The starting design is a 122-residue nanobody modelled against an ArsR family transcriptional regulator from Campylobacteraceae, possibly a single domain of it.

Target sequence: MVLNLTNSLQIYKKLLGEKKVEIIEFLATSPDKYGFINLTIDEICKATNSSKPTVIDTLALLRKKGVMKRIKNGVYKLTL

Starting design: QVQLQESGGGLVQPGGSLTLSCAASGYTPGLKITGWFRQAPGKENEGVAAILMILGIPTYADSVKGRFTISRDNAKDTVYLRMNSLKPEDTAIYYCASLVSDVRLRTETIYWGQGTQVTVSS

Here is the predicted structure of the unmutated complex.
């Protein structure tokens, strides 16, 4: 397999699904200056043109991996 | 904005092991994929391994699969390449590189380190 950084993003899109990668990319650019993401699930769905189950699954994956905390509904923090 | 610093290269005998480190400094929002690339004399640059930083999911070139392991420590913003069962063919300059993808700005920026030499020789 030929691996370069541009191909690496496409590889992850194939492995995880394009929508999950798009949601993760959107969330990685969403923190405010204090590191909080202030977005409801519906707002994430609209911003990424994604289904609610896909957004919920993506958030759950990030929380399971320990790289995101849910502070309350509509408020998250990335722990990168 | 992002600076990458490799370390851990050196001279090792065939069958030996080395671990390379790539420490990042600076902050840039976005999706990060960090990888290792190598260039041997007279050969094209080739990708060795990459990791999706947020989830820790690795990918490998077929030539190193089973021998090399890429990992990351998000707290230290550092990526490691553990190289086992080294062969003379692994001799190269190893470069760390990071792609940062920002969907809001529609940018993909690649940051490169300066490289570290790995020599596998008896």
């Amino acid at each position: 397999m030929v691996l370069n950084l541009t191909n690496s993003l496409q590889i992850y899109k194939k492995l995880l699904g394009e929508k999950k990668v798009e949601i993760i990319e959107f969330l990685a650019t969403s923190p405010d200056k204090y590191g909080f993401i202030n977005l409801t699930i519906d707002e994430i769905c609209k911003a990424t043109n994604s289904s609610k189950p896909t957004v919920i699954d993506t958030l759950a994956l990030l929380r399971k991996k320990g790289v995101m905390k849910r502070i309350k509904n509509g408020v998250y923090k990335l722990t990168l | 904005q992002v600076q990458l610093q490799e370390s851990g290269g050196g001279l090792v005998q065939p069958g030996g092991s080395l671990t390379l480190s790539c420490a990042a400094s600076g902050y840039t929002p976005g999706l990060k994929i960090t990888g290792w690339f190598r260039q041997a004399p007279g050969k094209e640059n080739e990708g060795v391994a990459a990791i999706l930083m947020i989830l820790g999911i690795p990918t490998y070139a077929d030539s190193v699969k089973g021998r090399f392991t890429i990992s990351r420590d998000n707290a230290k913003d550092t990526v490691y390449l553990r190289m086992n069962s080294l062969k003379p063919e692994d001799t190269a300059i190893y470069y760390c590189a990071s792609l940062v993808s920002d969907v809001r700005l529609r940018t993909e920026t690649i940051y490169w380190g300066q490289g570290t030499q790995v020599t596998v020789s008896s």

Residues are numbered sequentially along each chain, not by an antibody scheme. All structures and binding changes here are computed, with nothing measured in the lab.

The nanobody's CDR2 wraps around the target's Y12 and extends I54 and L55 toward target I24, L61, L62, K65 and V67. CDR1 touches target S8, L9, Y12, E25 and A28. The tip of CDR3 lies along the target helix bearing E25, F26, T29 and S30, while its base joins framework F37 around target L5.

Each candidate carries edits to the nanobody and is compared with the parent sequence, the best design so far. Edits carry forward only when a candidate becomes the new parent.

Q: What does I54T do in CDR2?

A: It is predicted to impair binding severely. I54 nestles among the target's I24, L62 and V67, whereas the threonine variant cannot be placed reliably. A shorter side chain bearing a hydroxyl probably suits this greasy patch poorly.

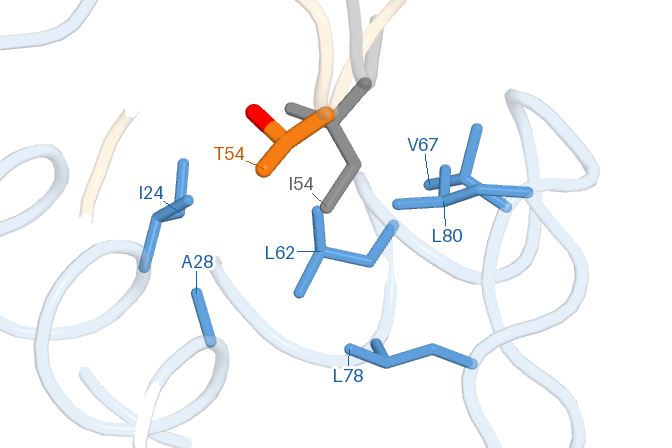
I54T near target I24, L62 and V67, with the old side chain gray, the new one orange and target residues blue. Here and below, any dashes link polar atoms that lie close in one sampled model; the text goes by what most predictions agree on, which may be fewer bonds.

Q: How does L55I fare next door?

A: This edit is predicted to impair binding. L55 touches target L61 and K65, but isoleucine keeps only K65, and CDR3 loses some contact with target F26 and T29. Both side chains are hydrophobic, so branching nearer the backbone is the likely problem.

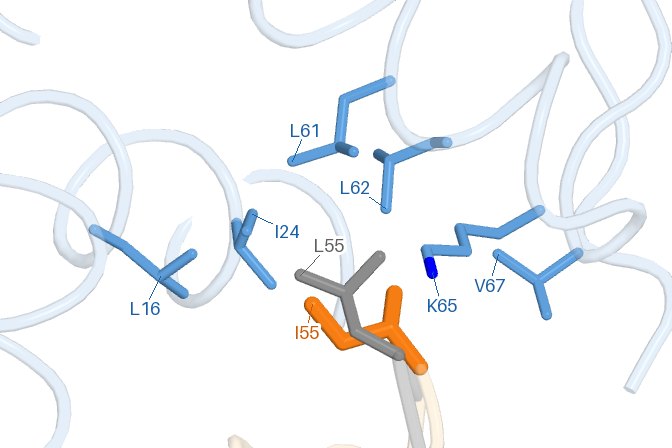
L55I with target L61, L62 and K65.

Q: What follows from L31N in CDR1?

A: A large impairment of binding is predicted. L31 rests against target E25, and with asparagine no dependable complex emerges. Although glutamate is charged, its carbon stem offers a nonpolar surface that leucine may cover better.

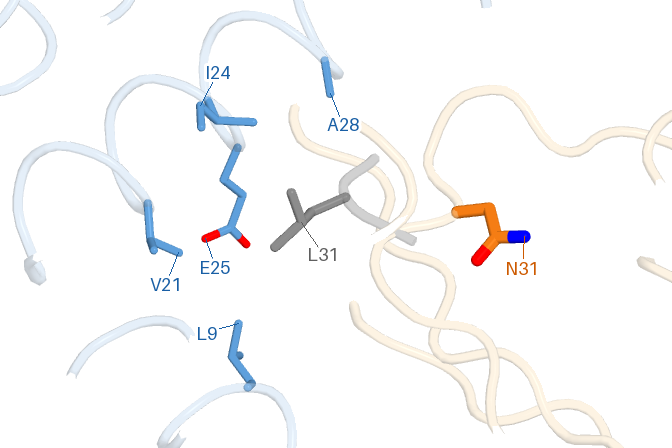
L31N, laid onto the parent's pose, near target I24, E25 and A28.

Q: And the pair L55S/L99F?

A: Together they are predicted to impair binding greatly, leaving the pose uncertain. Serine removes the bulk that meets target L61 and K65, while phenylalanine could crowd target L5, which L99 touches. Either edit might be responsible.

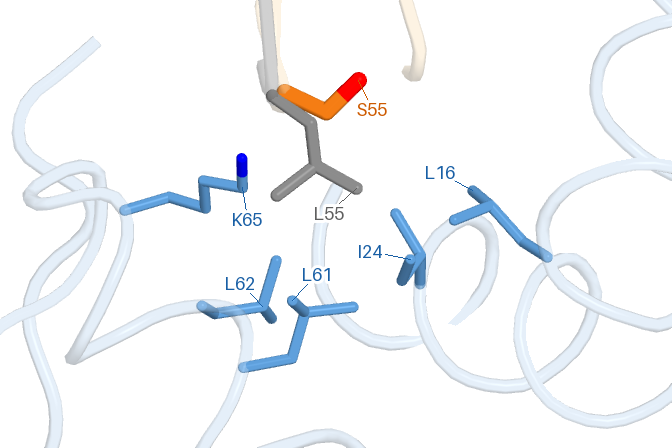
L55S with target L61, L62 and K65.

Q: What happens with I54S/L55D?

A: Predicted binding is badly impaired, and no trustworthy arrangement is found. Both residues turn polar beside the target's I24, L61, L62 and V67. Aspartate could in principle pair with target K65, but that presumably cannot replace the lost hydrophobic contact.

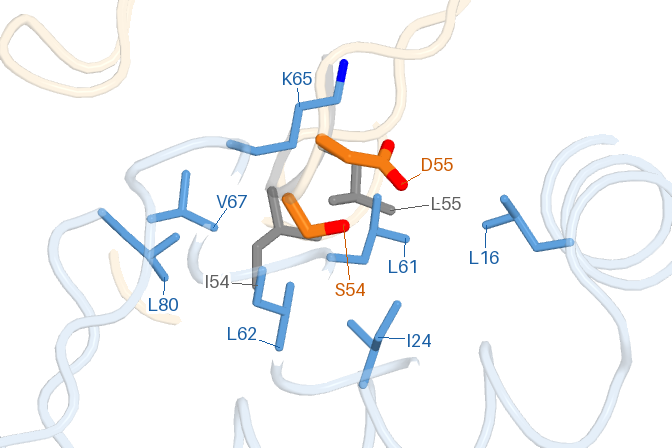
I54S/L55D, laid onto the parent's pose, near target I24, L62, K65 and V67.

Q: What does I110N do in CDR3?

A: It is predicted to improve binding greatly, and this candidate becomes the parent sequence. Asparagine still touches target L5, while the nanobody's A97 and W112 now reach L5 too and A50 meets target L3. The target's N-terminal segment may settle more snugly, though the contacts do not reveal why asparagine allows this.

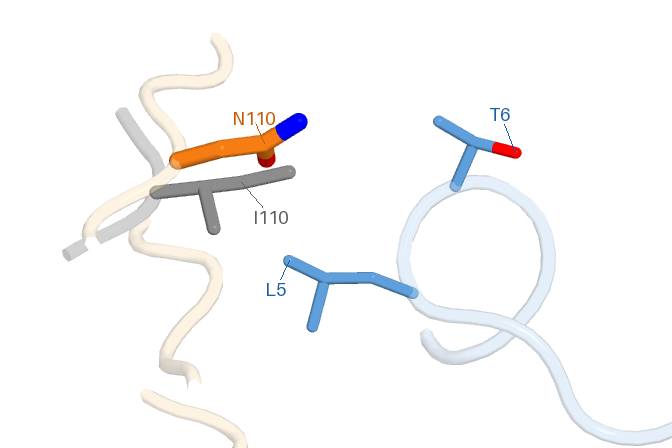
I110N beside target L5 and T6.

Q: How about G30A in CDR1?

A: The edit is predicted to impair binding sharply. G30 only grazes target A28 and T29, yet the alanine variant has no reliable pose. So light a contact explains little; the loop may need glycine's backbone freedom or lack room for a methyl group.

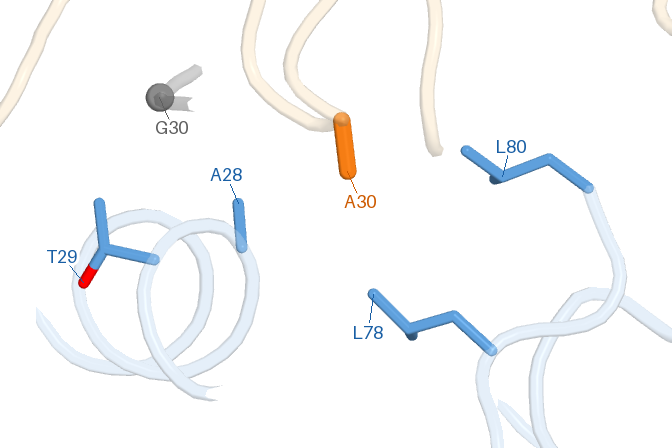
G30A, laid onto the parent's pose, near target A28 and T29.

Q: What comes of Y27P/L31N/L55K/S98R?

A: Binding is predicted to be heavily impaired, with no credible complex. Y27 and S98 have little contact to lose, but L31 leans on target I24 and E25, and L55 on target L61, L62 and K65. L31N was damaging alone, and lysine at 55 might also repel target K65.

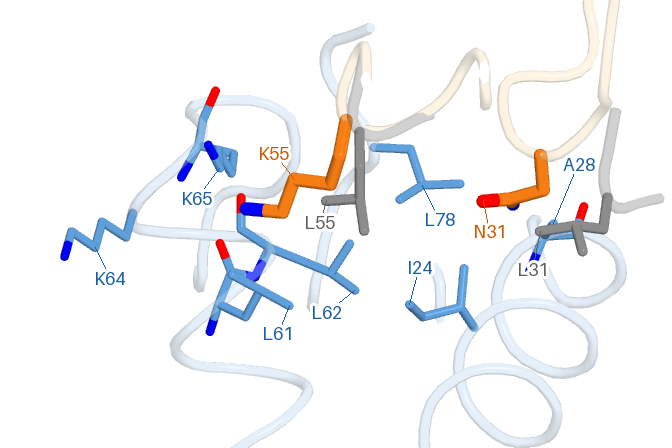
L55K and L31N, laid onto the parent's pose, near target I24, L61, L62 and K65.

Q: How does I51V/D102N/V103I/R104K compare?

A: The set is predicted to improve binding and becomes the parent sequence. I103 adds target E22 to valine's contacts with E25 and F26. K104 hydrogen-bonds to target T29 and S30, as arginine did, and contacts at 51 and 102 are unchanged. Fuller coverage of the helix, or one less negative charge near target E25, may help, but no edit is isolated.

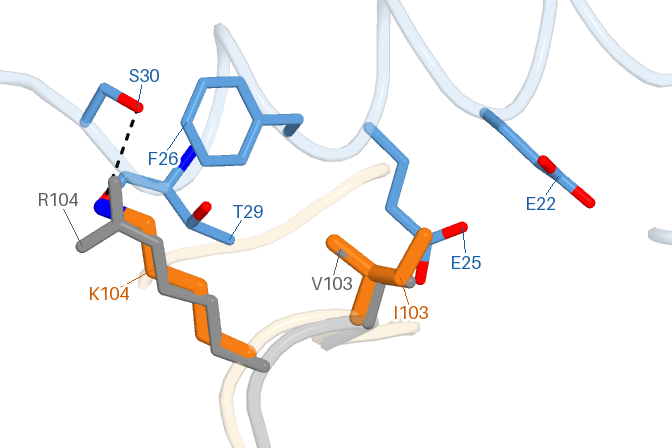
R104K and V103I along target E22, E25, F26, T29 and S30.

Q: What is the effect of P29A/A50S/L55F/P58Q?

A: A steep impairment of binding is predicted, and the complex becomes uncertain. Both prolines barely reach the target but may shape their loops. Serine adds polarity where A50 meets target L3, and phenylalanine may be too bulky beside target L61 and L62. The cause cannot be singled out.

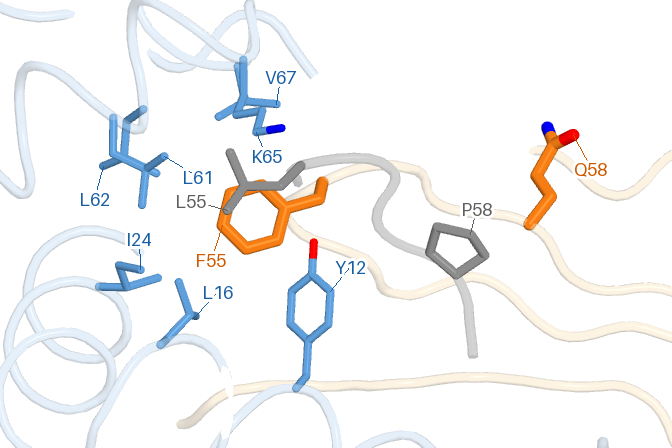
L55F and P58Q with target Y12, L61, L62 and K65.

Q: Where does N102D/I103V/K104R/N110Y lead?

A: It is predicted to impair binding. V103 gives up target E22, and D102 loses a backbone hydrogen bond to target E25. Y110 keeps target L5 and adds T6, and R104 adds some contact with target S30, but these gains apparently do not compensate.

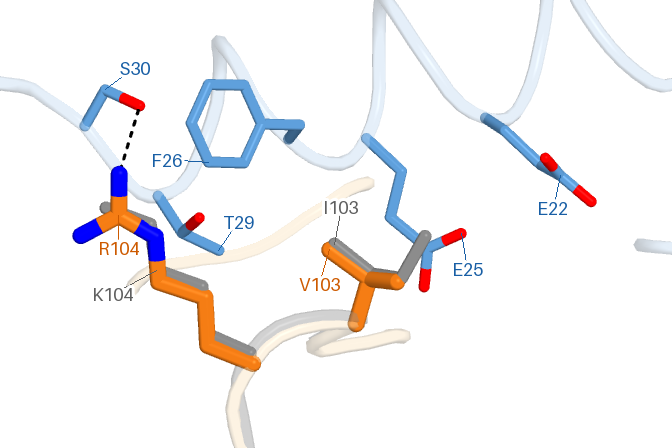
I103V and K104R along target E22, E25, F26, T29 and S30.

Q: What about G30A/I54V/A97Y/S98L?

A: These edits are predicted to impair binding markedly. V54 keeps target V67 and L80 but loses I24 and L62. Y97 gains a hydrogen bond to target S8, yet the nanobody's F37 and L99 lose target N4 and L5, respectively, and L98 has no steady contact. G30A, damaging alone, may contribute too.

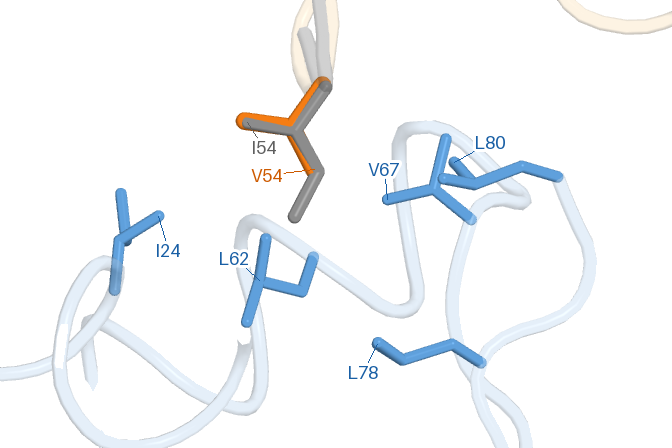
I54V with target I24, L62, V67 and L80.

Q: How does I33V/L55I turn out?

A: Predicted binding is impaired. V33 holds target S8 and Y12 but releases L9, which the nanobody's L31 picks up. I55 again keeps only target K65, and neighbouring I54 loses target L62. This fits the earlier suggestion that leucine's shape matters at 55.

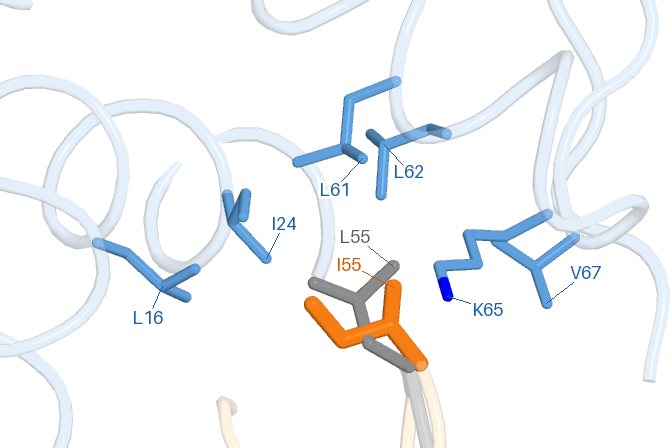
L55I with target L61, L62 and K65.

Q: And I103V/K104R/T107S/N110Y?

A: This candidate is predicted to impair binding. V103 loses target E22, R104 keeps hydrogen bonds to target T29 and S30, and Y110 gains target T6, while position 107 stays clear of the interface. N102 is retained, so the earlier, similar candidate probably did not suffer from N102D alone.

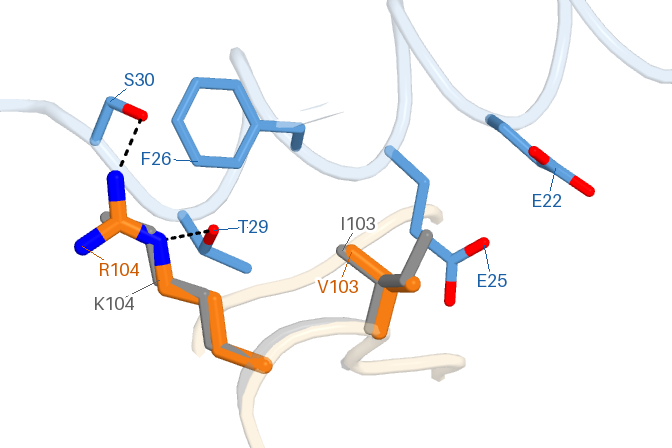
K104R and I103V beside target E22, F26, T29 and S30.

Q: What does T59I/V100I do?

A: The pair is predicted to improve binding, giving a new parent sequence. I59 touches target I11 as well as Y12, and a nonpolar side chain plausibly suits both better than threonine does. Position 100 has no steady contact before or after, though an indirect effect remains possible.

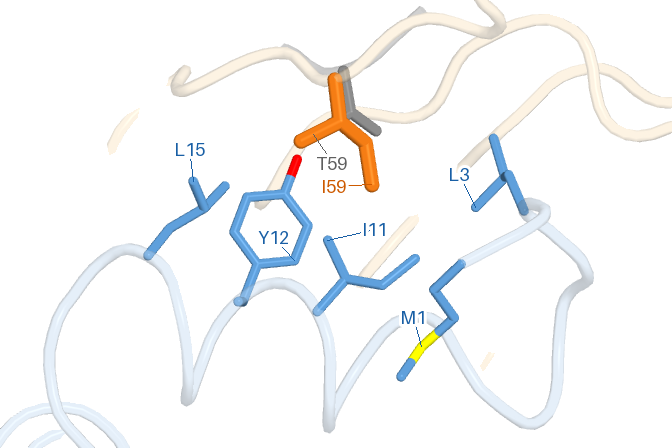
T59I with target I11, Y12 and L15.

Q: What results from I54T/L99A/S101D/N110R?

A: Severe impairment of binding is predicted, without a dependable pose. I54T was already harmful alone. In addition, aspartate at 101 puts a negative charge where serine hydrogen-bonds to target E25, and both L99A and N110R alter the surroundings of target L5.

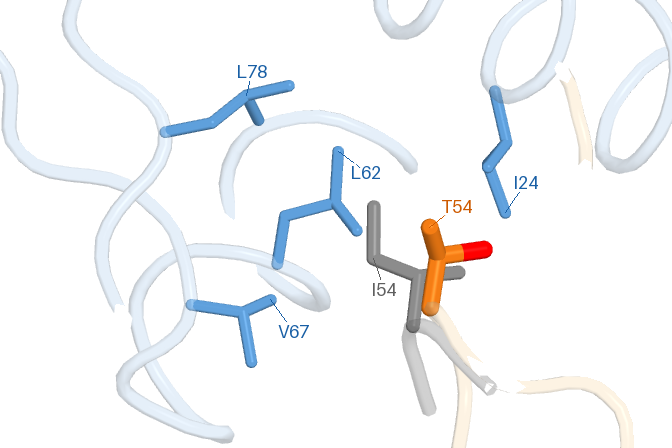
I54T, laid onto the parent's pose, near target I24, L62 and V67.

Q: How does L31A/L55F perform?

A: It is predicted to impair binding greatly, and the nanobody cannot be positioned with confidence. Alanine may be too short to cover target E25, and phenylalanine too large for the space by target L61, L62 and K65. Staying hydrophobic appears insufficient at one or both sites.

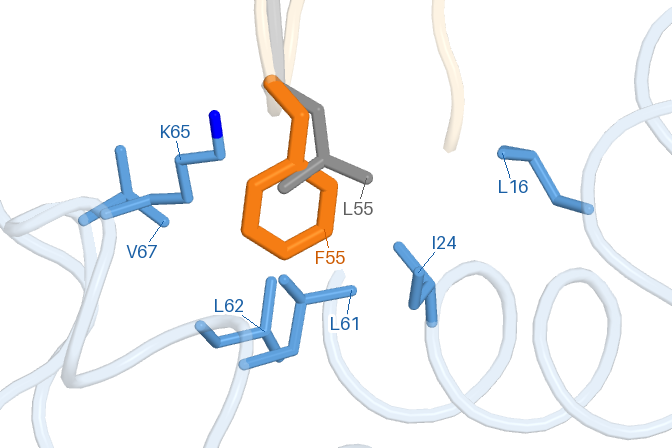
L55F, laid onto the parent's pose, near target L61, L62 and K65.

Q: What happens with I59T/I103V/K104R/N110T?

A: Binding is predicted to be strongly impaired. T110 only brushes target L5, and the nanobody's A50 and W112 lose target L3 and L5, undoing contacts that arrived with asparagine. V103 drops target E22, and R104 has less contact with target S30. T59 still touches target I11 and Y12, so reaching I11 does not require isoleucine.

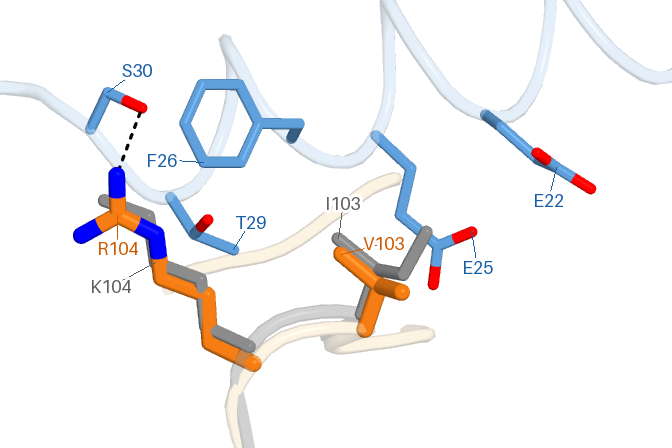
K104R and I103V with target E22, F26, T29 and S30.

Q: What does I33Y/L52I/S98L/L99I bring?

A: A major impairment of binding is predicted, with the pose unresolved. Tyrosine may overfill the space I33 occupies among target S8, L9 and Y12. The isoleucines change the shapes presented to target Y12 and L5, and leucine adds bulk at the lightly engaged position 98. Their separate effects are unknown.

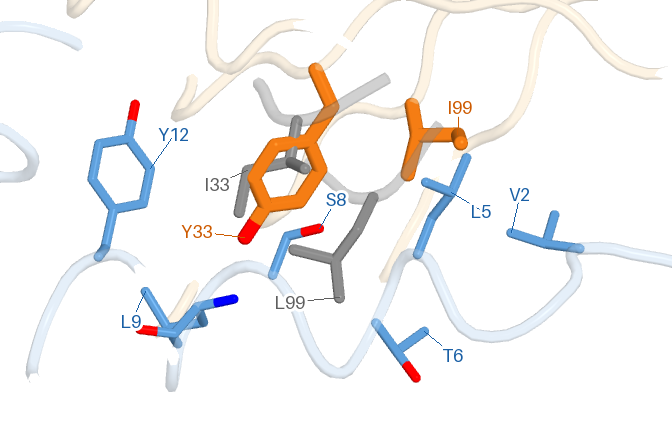
I33Y and L99I with target L5, S8, L9 and Y12.

The best design overall carries I51V/T59I/V100I/D102N/V103I/R104K/I110N. It has a confidently modelled interface and is predicted to bind far better than the starting design.

Final design: QVQLQESGGGLVQPGGSLTLSCAASGYTPGLKITGWFRQAPGKENEGVAAVLMILGIPIYADSVKGRFTISRDNAKDTVYLRMNSLKPEDTAIYYCASLISNIKLRTETNYWGQGTQVTVSS

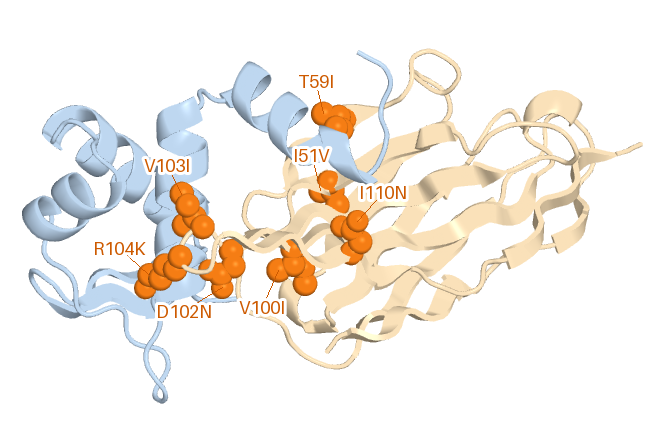
The final complex, with the target pale blue, the nanobody pale orange and side chains that differ from the start as orange spheres.

For this target, the predictions favor closely fitted aliphatic side chains in CDR1 and CDR2: I54 and L55 against the target's I24, L61, L62 and V67, and L31 against target E25, preceded by glycine at 30. Target Y12 is held by the nanobody's I33, L52, I57 and I59, with backbone hydrogen bonds from 50, 52 and 57.

Around target L5, they favor asparagine at 110 within a nonpolar cradle of F37, A97, L99 and W112. Along the target helix from E22 to S30, they favor S101 as a hydrogen-bond partner for E25, followed by N102, a hydrophobic I103 and a long, hydrogen-bonding K104, although these last three were gained only as a group.

The clearest things to avoid are a smaller or polar residue at 54, asparagine at 31, alanine at 30 and even isoleucine at 55. Added bulk at 33, 55 or 97–99 and a negative charge at 101 also look unfavorable, but that evidence comes only from combined edits.